Shaping a nanobody against a MIP18 family-like domain-containing protein

A histidine stands out from a helix of the target, a MIP18 family-like domain-containing protein, and a nanobody meets it with both loop and framework residues. The structures here are computed, and every statement about binding is a prediction drawn from a modelled interface, not a measurement.

Target sequence: MISEKLILTALKHVLDPEIGINIVDLGLIYEVKVENGDVHIKMTMTTPGCPLHASISKGAEEAVKQLPGVDSVKVDLVWAPPWTPDRLSDWAKKQLGR

Starting nanobody: QVQLQESGGGLVQAGSSLRLACAATGSISDLDSVGWYRQAPGKQRGMVAIIYGNGSTRYADSVKGRFTISRDNAKNTVYLQMNSLKPEDTATYYCHAVNVYIRGGHYGSIDYWGQGTQVTVSS

Backbone model:
Amino acid sequence: MISEKLILTALKHVLDPEIGINIVDLGLIYEVKVENGDVHIKMTMTTPGCPLHASISKGAEEAVKQLPGVDSVKVDLVWAPPWTPDRLSDWAKKQLGR
Amino acid sequence: QVQLQESGGGLVQAGSSLRLACAATGSISDLDSVGWYRQAPGKQRGMVAIIYGNGSTRYADSVKGRFTISRDNAKNTVYLQMNSLKPEDTATYYCHAVNVYIRGGHYGSIDYWGQGTQVTVSS
């Protein structure tokens, strides 16, 4: 069965092309809900109004949609709570010199 | 904890095949994904192929139909069969593994990387 962990693992391989860090380590994933084959993802961006938001959210959708057993994927871009650097994983903080 | 060692790289002519192997210390069934990334000089490291814990796979578009990832749990090894190699496939190939964790509504991961094996495809 599709699990939240499997979805997050797929998202781990989706990069922000400007930063070069995957969207899980950037702390962009706020919520993953899985109901049978229906996946709902809430995610954000490091900067409001990021021009790449469509390509990043599409990349997330495509990575998850390719998993067997996924019937639908909905990616919601949310802006509250606003992203802060505290959401970076410890590894991502080191990569960004924080 | 987990150590990854690649083997099977080399110099071959275009159209040839190679099989890379990634041997792990510790059980590969405990990893959420194992796979291959590659990096050519001056390029970002990019995903090539991934096998997830449930056995499903994902491939970069540039290698679909030519590369096959597989897993042998008894040998604790992940393989990348690379057919119809092109000069554009020239890169250092890195084995990569991930554990993902969820704690108190926070998501994170632990990455493991091998040292890399060189694949060079001449025309």
């Amino acid at each position: 069965m599709i699990s939240e962990k499997l979805i997050l693992t797929a998202l781990k391989h989706v990069l922000d092309p400007e930063i070069g860090i995957n969207i899980v380590d950037l702390g962009l994933i706020y919520e993953v809900k899985v109901e049978n084959g229906d996946v709902h993802i809430k995610m954000t961006m490091t900067t409001p109004g990021c021009p790449l938001h469509a390509s990043i959210s599409k990349g997330a959708e495509e990575a998850v949609k390719q998993l067997p057993g996924v019937d639908s994927v909905k990616v919601d871009l949310v802006w509250a709570p606003p992203w802060t650097p505290d959401r970076l994983s410890d590894w991502a903080k080191k990569q960004l010199g924080r | 904890q987990v150590q990854l060692q690649e083997s099977g790289g080399g110099l071959v002519q275009a159209g040839s095949s190679l099989r890379l192997a990634c041997a792990a210390t510790g059980s590969i069934s405990d990893l959420d994904s194992v796979g291959w990334y590659r990096q050519a000089p001056g390029k970002q490291r990019g995903m090539v192929a991934i096998i997830y814990g449930n056995g499903s796979t994902r491939y970069a578009d540039s290698v679909k139909g030519r590369f096959t990832i597989s897993r042998d749990n008894a040998k604790n090894t992940v393989y990348l069969q690379m057919n119809s190699l092109k000069p554009e496939d020239t890169a250092t190939y890195y084995c990569h593994a991930v554990n993902v964790y969820i704690r108190g509504g926070h998501y994170g991961s632990i990455d493991y990387w091998g040292q890399g094996t060189q694949v060079t495809v001449s025309s």

Numbering runs sequentially along each chain, not by an antibody scheme. The histidine, target His13, hydrogen bonds with nanobody Ser33 and Tyr37 and rests against nanobody Ile50. On the same helix, target Lys5 and Lys12 form salt bridges with nanobody Asp32 and Asp111. Each variant alters the working design, the best nanobody so far, and is compared with it.

The first variant combines p.Ser33Ile in CDR1 with p.Asp111Thr in CDR3, for a large predicted loss. No reliable complex emerges. Isoleucine cannot hydrogen bond to target His13, and threonine lacks the charge to pair with target Lys12, so either substitution could be responsible.

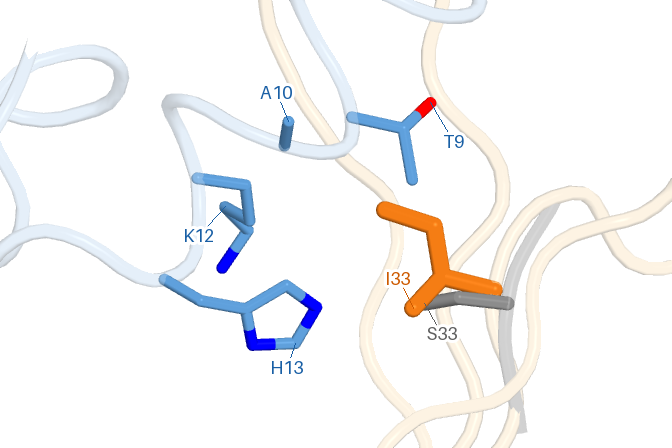
p.Ser33Ile near target Lys12 and His13, with the old side chain gray, the new one orange and target residues blue. In every panel, a dashed line is a polar contact in that particular model; the description keeps to bonds found in a majority of the models.

With p.Tyr52Leu in CDR2, predicted binding is about level. Leucine keeps the tyrosine's packing against target Leu6, Thr9 and Ala10 but misses Leu67, while nanobody Asn54 meets target Leu6, perhaps compensating. The working design retains tyrosine.

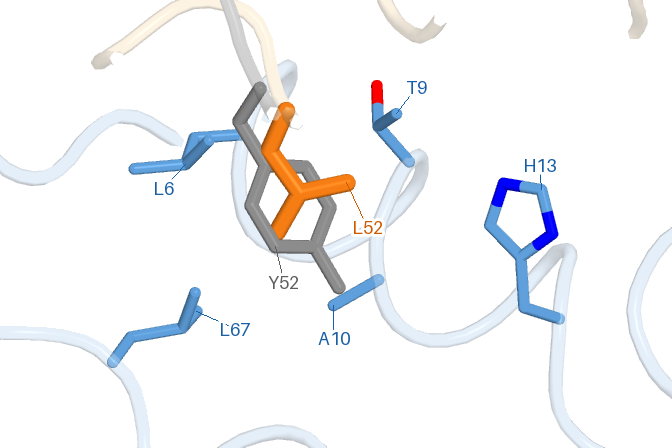
p.Tyr52Leu among target Leu6, Thr9, Ala10 and Leu67.

Pairing p.Val98Ser with p.His106Arg in CDR3 gives a predicted gain. Serine lies against target Lys12 as valine does, and arginine hydrogen bonds to the backbone of target Asp86, where histidine has no steady partner. Nanobody Asn54 and Val100 also pick up target Leu6 and Lys12, respectively. Arginine's reach is a plausible cause, though it is not isolated. Both substitutions enter the working design.

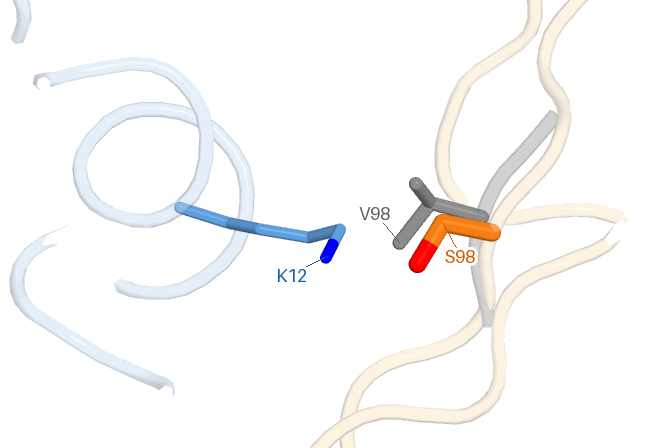
p.Val98Ser beside target Lys12.

The substitution p.Tyr107Leu makes the modelled interaction much weaker. This CDR3 tyrosine packs against target Leu8, Ile29 and Glu31 and hydrogen bonds to target Glu4 and the Val32 backbone. With leucine the nanobody's placement is uncertain, suggesting that hydrophobicity alone cannot replace the ring and its hydroxyl.

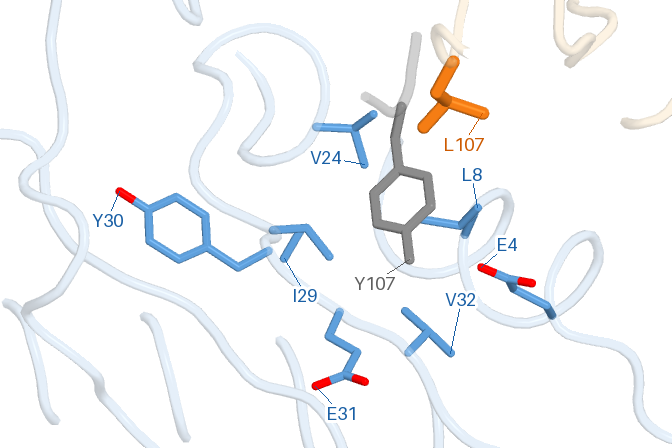
p.Tyr107Leu among target Glu4, Leu8, Ile29 and Val32.

Together, p.Arg106Leu and p.Asp111Thr bring a large predicted loss, with no dependable binding geometry. The new side chains can reproduce neither the hydrogen bond to target Asp86 nor the salt bridge to target Lys12. Threonine at 111 has now accompanied two losses, which raises suspicion without settling the cause.

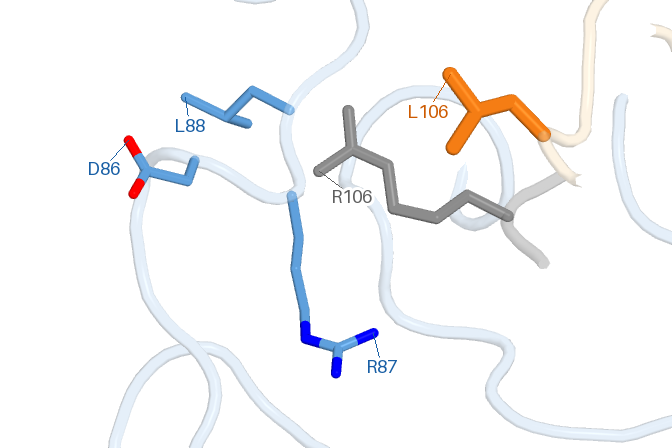
p.Arg106Leu near target Asp86, Arg87 and Leu88.

A variant carrying p.Ser56Ala and p.Ser98Lys is predicted to bind far more weakly and cannot be placed with confidence. The serines touch target Pro68 and Lys12, respectively. A long, positive side chain beside that lysine may cause repulsion or crowding, although the alanine could also contribute.

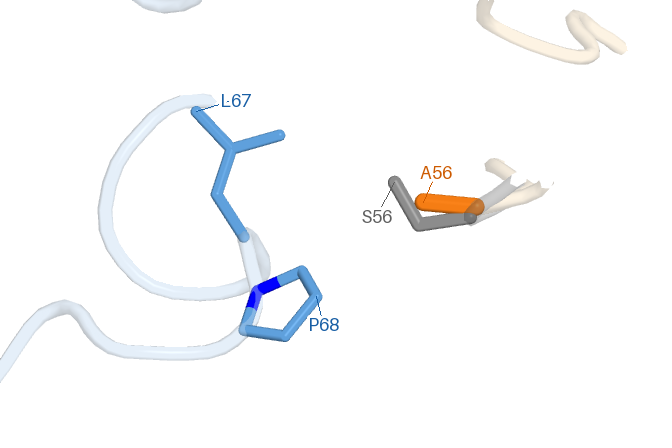
p.Ser56Ala beside target Leu67 and Pro68.

Combining p.Val100Gln with p.Tyr107Ile sharply weakens the modelled interaction and leaves the complex unresolved. The valine nestles among target Lys5, Leu8, Thr9 and Lys12, and the tyrosine also covers target Leu8. A polar amide and the removal of the ring probably disturb this shared packing.

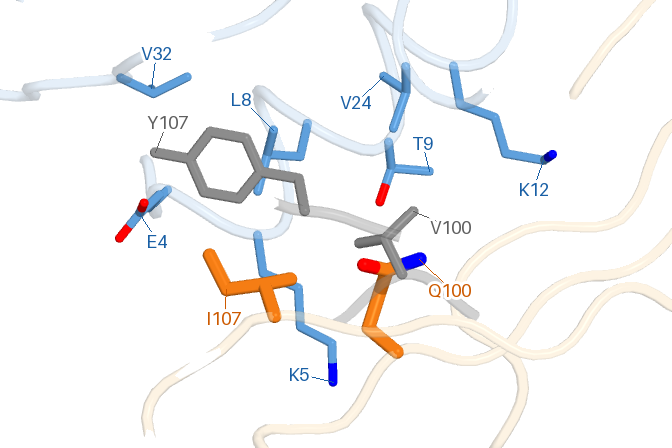
p.Val100Gln and p.Tyr107Ile near target Glu4, Lys5, Leu8 and Lys12.

In CDR1, p.Ile28Leu yields a predicted gain and is carried forward. Neither isomer steadily touches the target, so direct contacts do not explain the result. Nanobody Arg106 now leans on target Arg87, which may reflect an indirect adjustment of the loops.

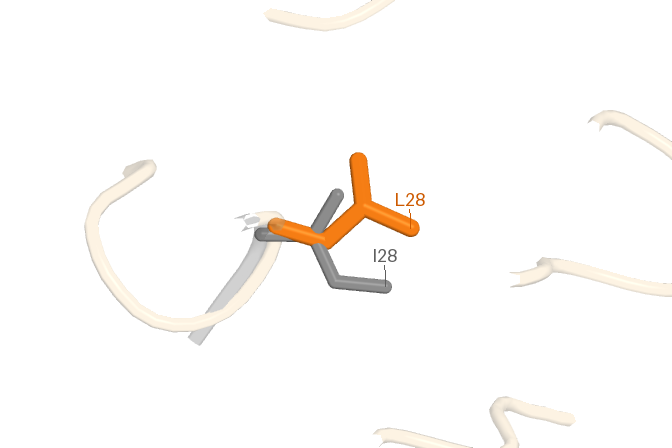
p.Ile28Leu, with no target residue close enough to draw.

The CDR2 substitution p.Arg58Asn produces a predicted loss. Arginine's packing against target Ala63 gives way to packing and a hydrogen bond with target Gln66. Meanwhile nanobody Asn54 leaves target Leu6, and nanobody Asp61 approaches the similarly negative target Glu62. The new hydrogen bond apparently does not repay these costs.

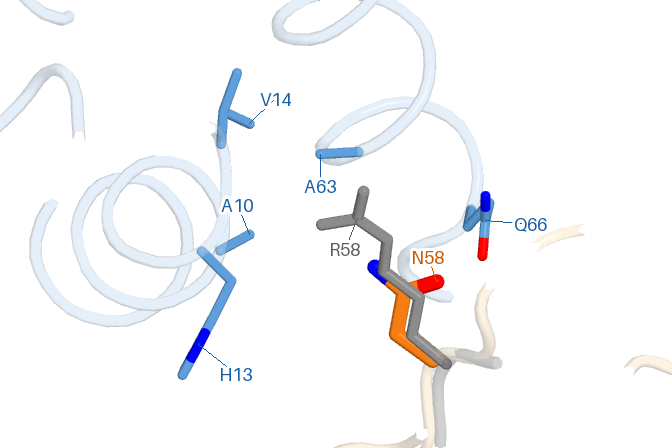
p.Arg58Asn near target Ala63 and Gln66.

When p.Tyr52Phe accompanies p.Arg58Asn, the modelled interaction again gets weaker. Phenylalanine preserves the tyrosine's packing partners, while asparagine touches target Gln66 and hydrogen bonds to the target Ala63 backbone. Since asparagine alone gives a similar loss, it is the likelier cause.

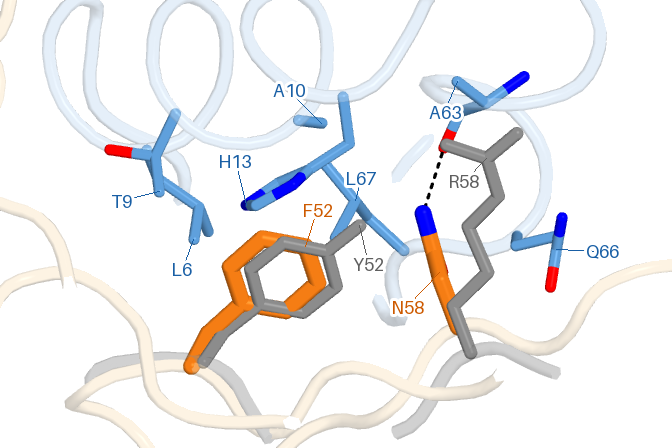
p.Tyr52Phe and p.Arg58Asn near target Leu6, Ala63, Gln66 and Leu67.

For p.Asp32Ser with p.Asn54Phe, the predicted loss is large and no trustworthy arrangement results. The aspartate lies against target Lys5 and Thr9, and serine cannot keep its salt bridge to the lysine. Phenylalanine might suit target Leu6, the asparagine's neighbour, but might equally be too bulky.

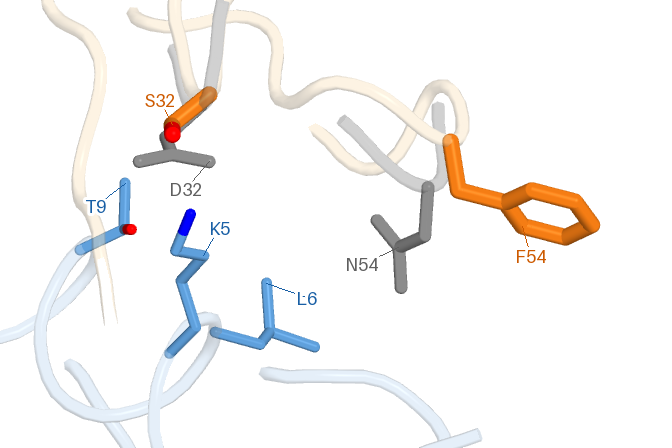
p.Asp32Ser and p.Asn54Phe near target Lys5, Leu6 and Thr9.

Introducing p.Asp32Leu and p.Tyr107Gly greatly weakens predicted binding, leaving the orientation in doubt. Leucine offers no charge to target Lys5, and glycine has no side chain for target Glu4, Leu8 or Ile29. Both removals may matter.

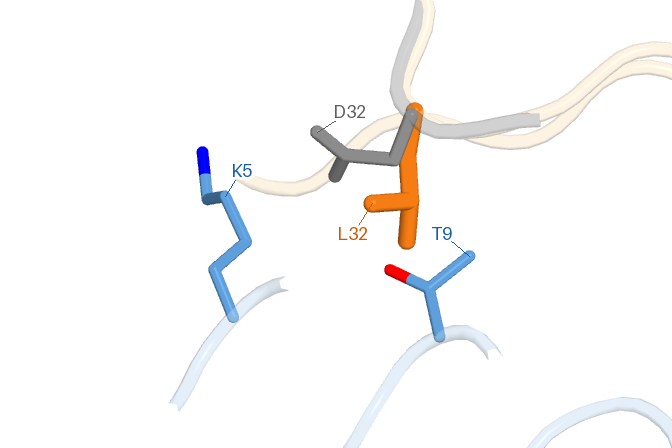
p.Asp32Leu beside target Lys5 and Thr9.

The pair p.Asn54Asp and p.Arg106Tyr gives a large predicted loss. Aspartate maintains the contact with target Leu6, but tyrosine only grazes target Asp86 and Arg87, giving up arginine's hydrogen bond and packing. That points toward position 106, although the added charge at 54 cannot be excluded.

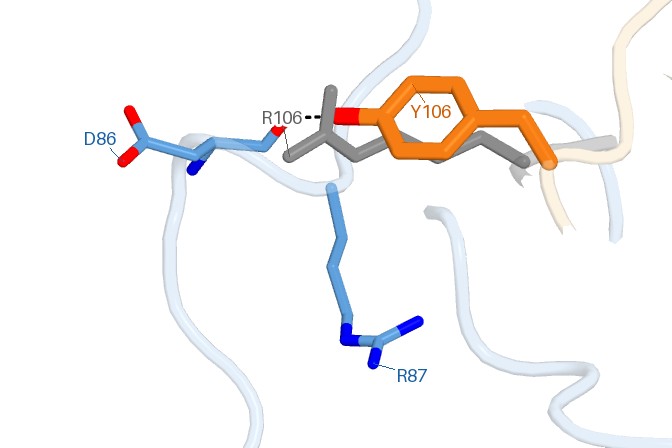
p.Arg106Tyr beside target Asp86 and Arg87.

Two charge reversals, p.Asp32Lys and p.Arg58Asp, make the modelled interaction far weaker, with no convincing complex. Lysine would face the positive target Lys5, turning attraction into repulsion, and the short aspartate probably cannot reach target Ala63 as arginine does.

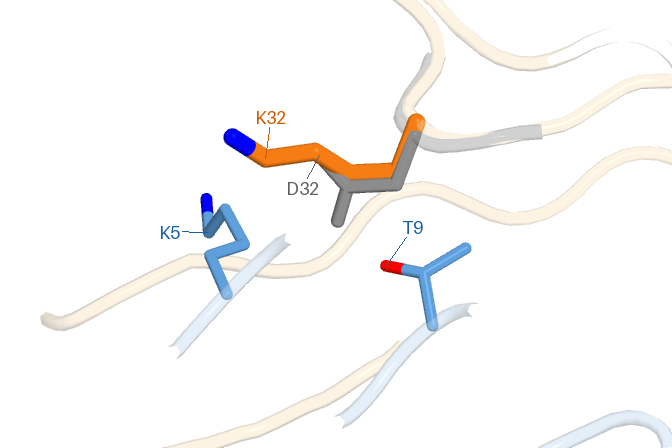
p.Asp32Lys beside target Lys5 and Thr9.

With p.Asp32Glu and p.Asp111Gly comes a large predicted loss and an uncertain placement. Glycine removes the charge that pairs with target Lys12. Glutamate keeps a charge for target Lys5, but its extra length may fit poorly.

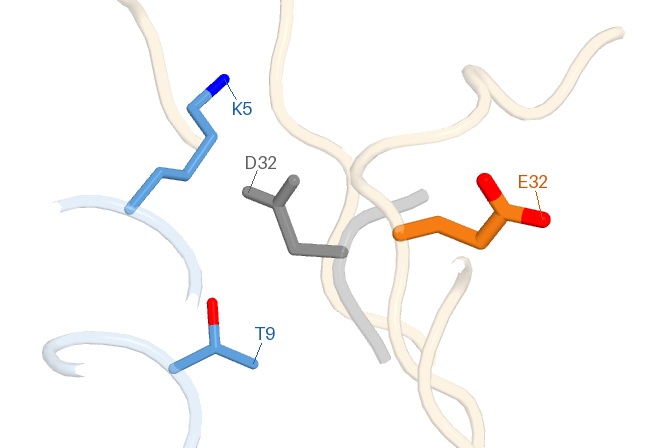
p.Asp32Glu beside target Lys5 and Thr9.

On its own, p.Asp111Glu leaves predicted binding essentially unchanged. Glutamate keeps the salt bridge to target Lys12, stays near the negative target Asp25 and adds packing against target Trp91. Nanobody Ser98 regains contact with target Lys12, but nanobody Ser109 loses its hydrogen bond there, and nanobody Val100 leaves target Thr9. Charge seems to matter more than length here. The working design keeps aspartate.

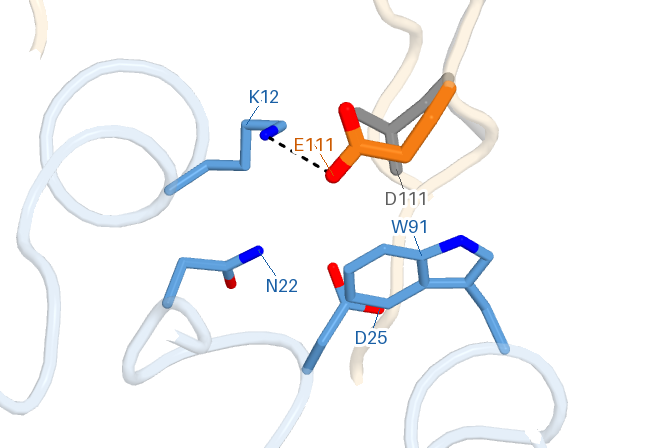
p.Asp111Glu among target Lys12, Asp25 and Trp91.

Joining p.Tyr52Trp to p.Ser98Asp causes a steep predicted loss, and the complex cannot be modelled reliably. Tryptophan may overfill the tyrosine's space by target Leu6, Ala10 and Leu67. The serine only brushes target Lys12, and aspartate, despite its complementary charge, may be costly to bury there.

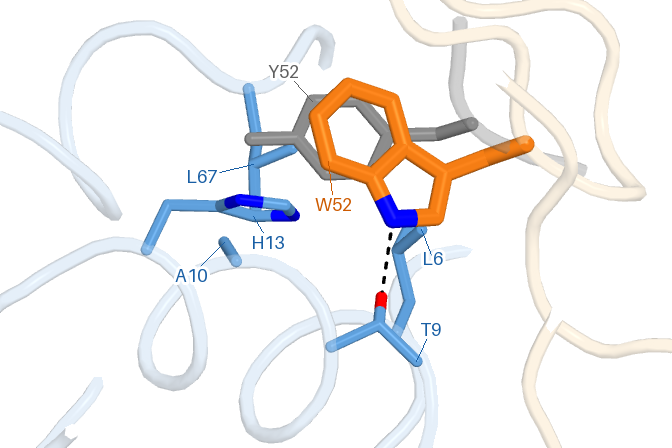
p.Tyr52Trp among target Leu6, Ala10, His13 and Leu67.

The substitutions p.Gly53Thr and p.Ile102Ser make the modelled interaction stronger, and both are kept. Position 53 has no steady target contact before or after, and serine gives up isoleucine's packing against target Leu8. Nanobody Asn54 also leaves target Leu6. Nanobody Arg106, however, moves its hydrogen bond from the backbone of target Asp86 to that of Leu88 and forms a salt bridge with target Asp90, its nearby positive charge now being target Lys93 instead of Arg87. This rearrangement may explain the gain, but neither substitution can be credited alone.

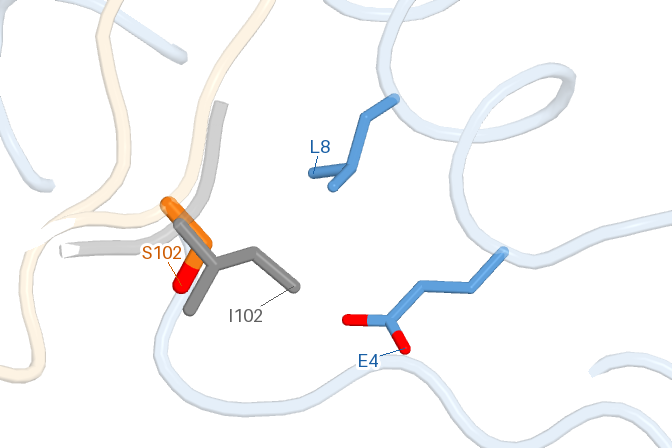
p.Ile102Ser near target Glu4 and Leu8.

A variant with p.Val100Pro and p.Tyr107Val shows a large predicted loss and no well-defined placement. Proline may distort the loop where it meets the target helix, while valine at 107 cannot hydrogen bond to target Glu4 and would cover less of target Leu8 and Ile29.

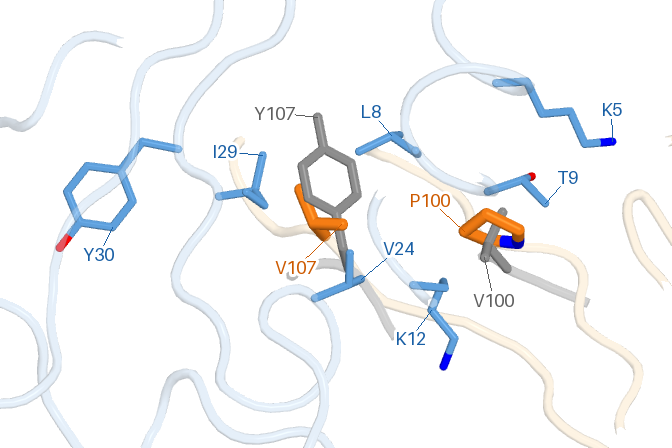
p.Val100Pro and p.Tyr107Val near target Lys5, Leu8, Lys12 and Ile29.

The best design overall carries p.Ile28Leu, p.Gly53Thr, p.Val98Ser, p.Ile102Ser and p.His106Arg. Its interface is modelled with confidence, and its predicted gain over the start is large.

Final nanobody: QVQLQESGGGLVQAGSSLRLACAATGSLSDLDSVGWYRQAPGKQRGMVAIIYTNGSTRYADSVKGRFTISRDNAKNTVYLQMNSLKPEDTATYYCHASNVYSRGGRYGSIDYWGQGTQVTVSS

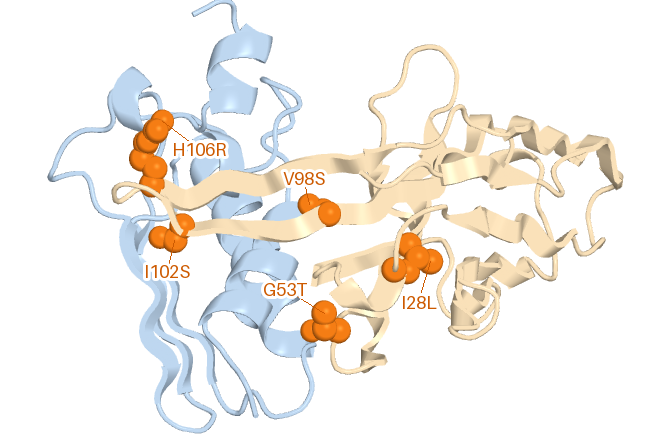
The whole final complex, with the target pale blue, the nanobody pale orange and side chains that differ from the start as orange spheres.

The predictions favor a binder that matches both the charges and the hydrophobic surface of the target helix. That means acidic side chains at nanobody positions 32 and 111 for target Lys5 and Lys12, a compact hydrophobic residue at 100, and hydrogen bonding partners at 33 and 37 for target His13. These preferences rest mostly on contacts and paired substitutions. More direct evidence supports tyrosine at 107, spanning target Glu4, Leu8 and Ile29, and arginine over asparagine at 58. Position 52 accepts tyrosine or leucine, and arginine at 106 extends the interface toward target Asp90. The predictions argue against aliphatic replacements at 107 and, less directly, against removing either acid, setting lysines opposite the target's lysines, or adding bulk at 52 and 54.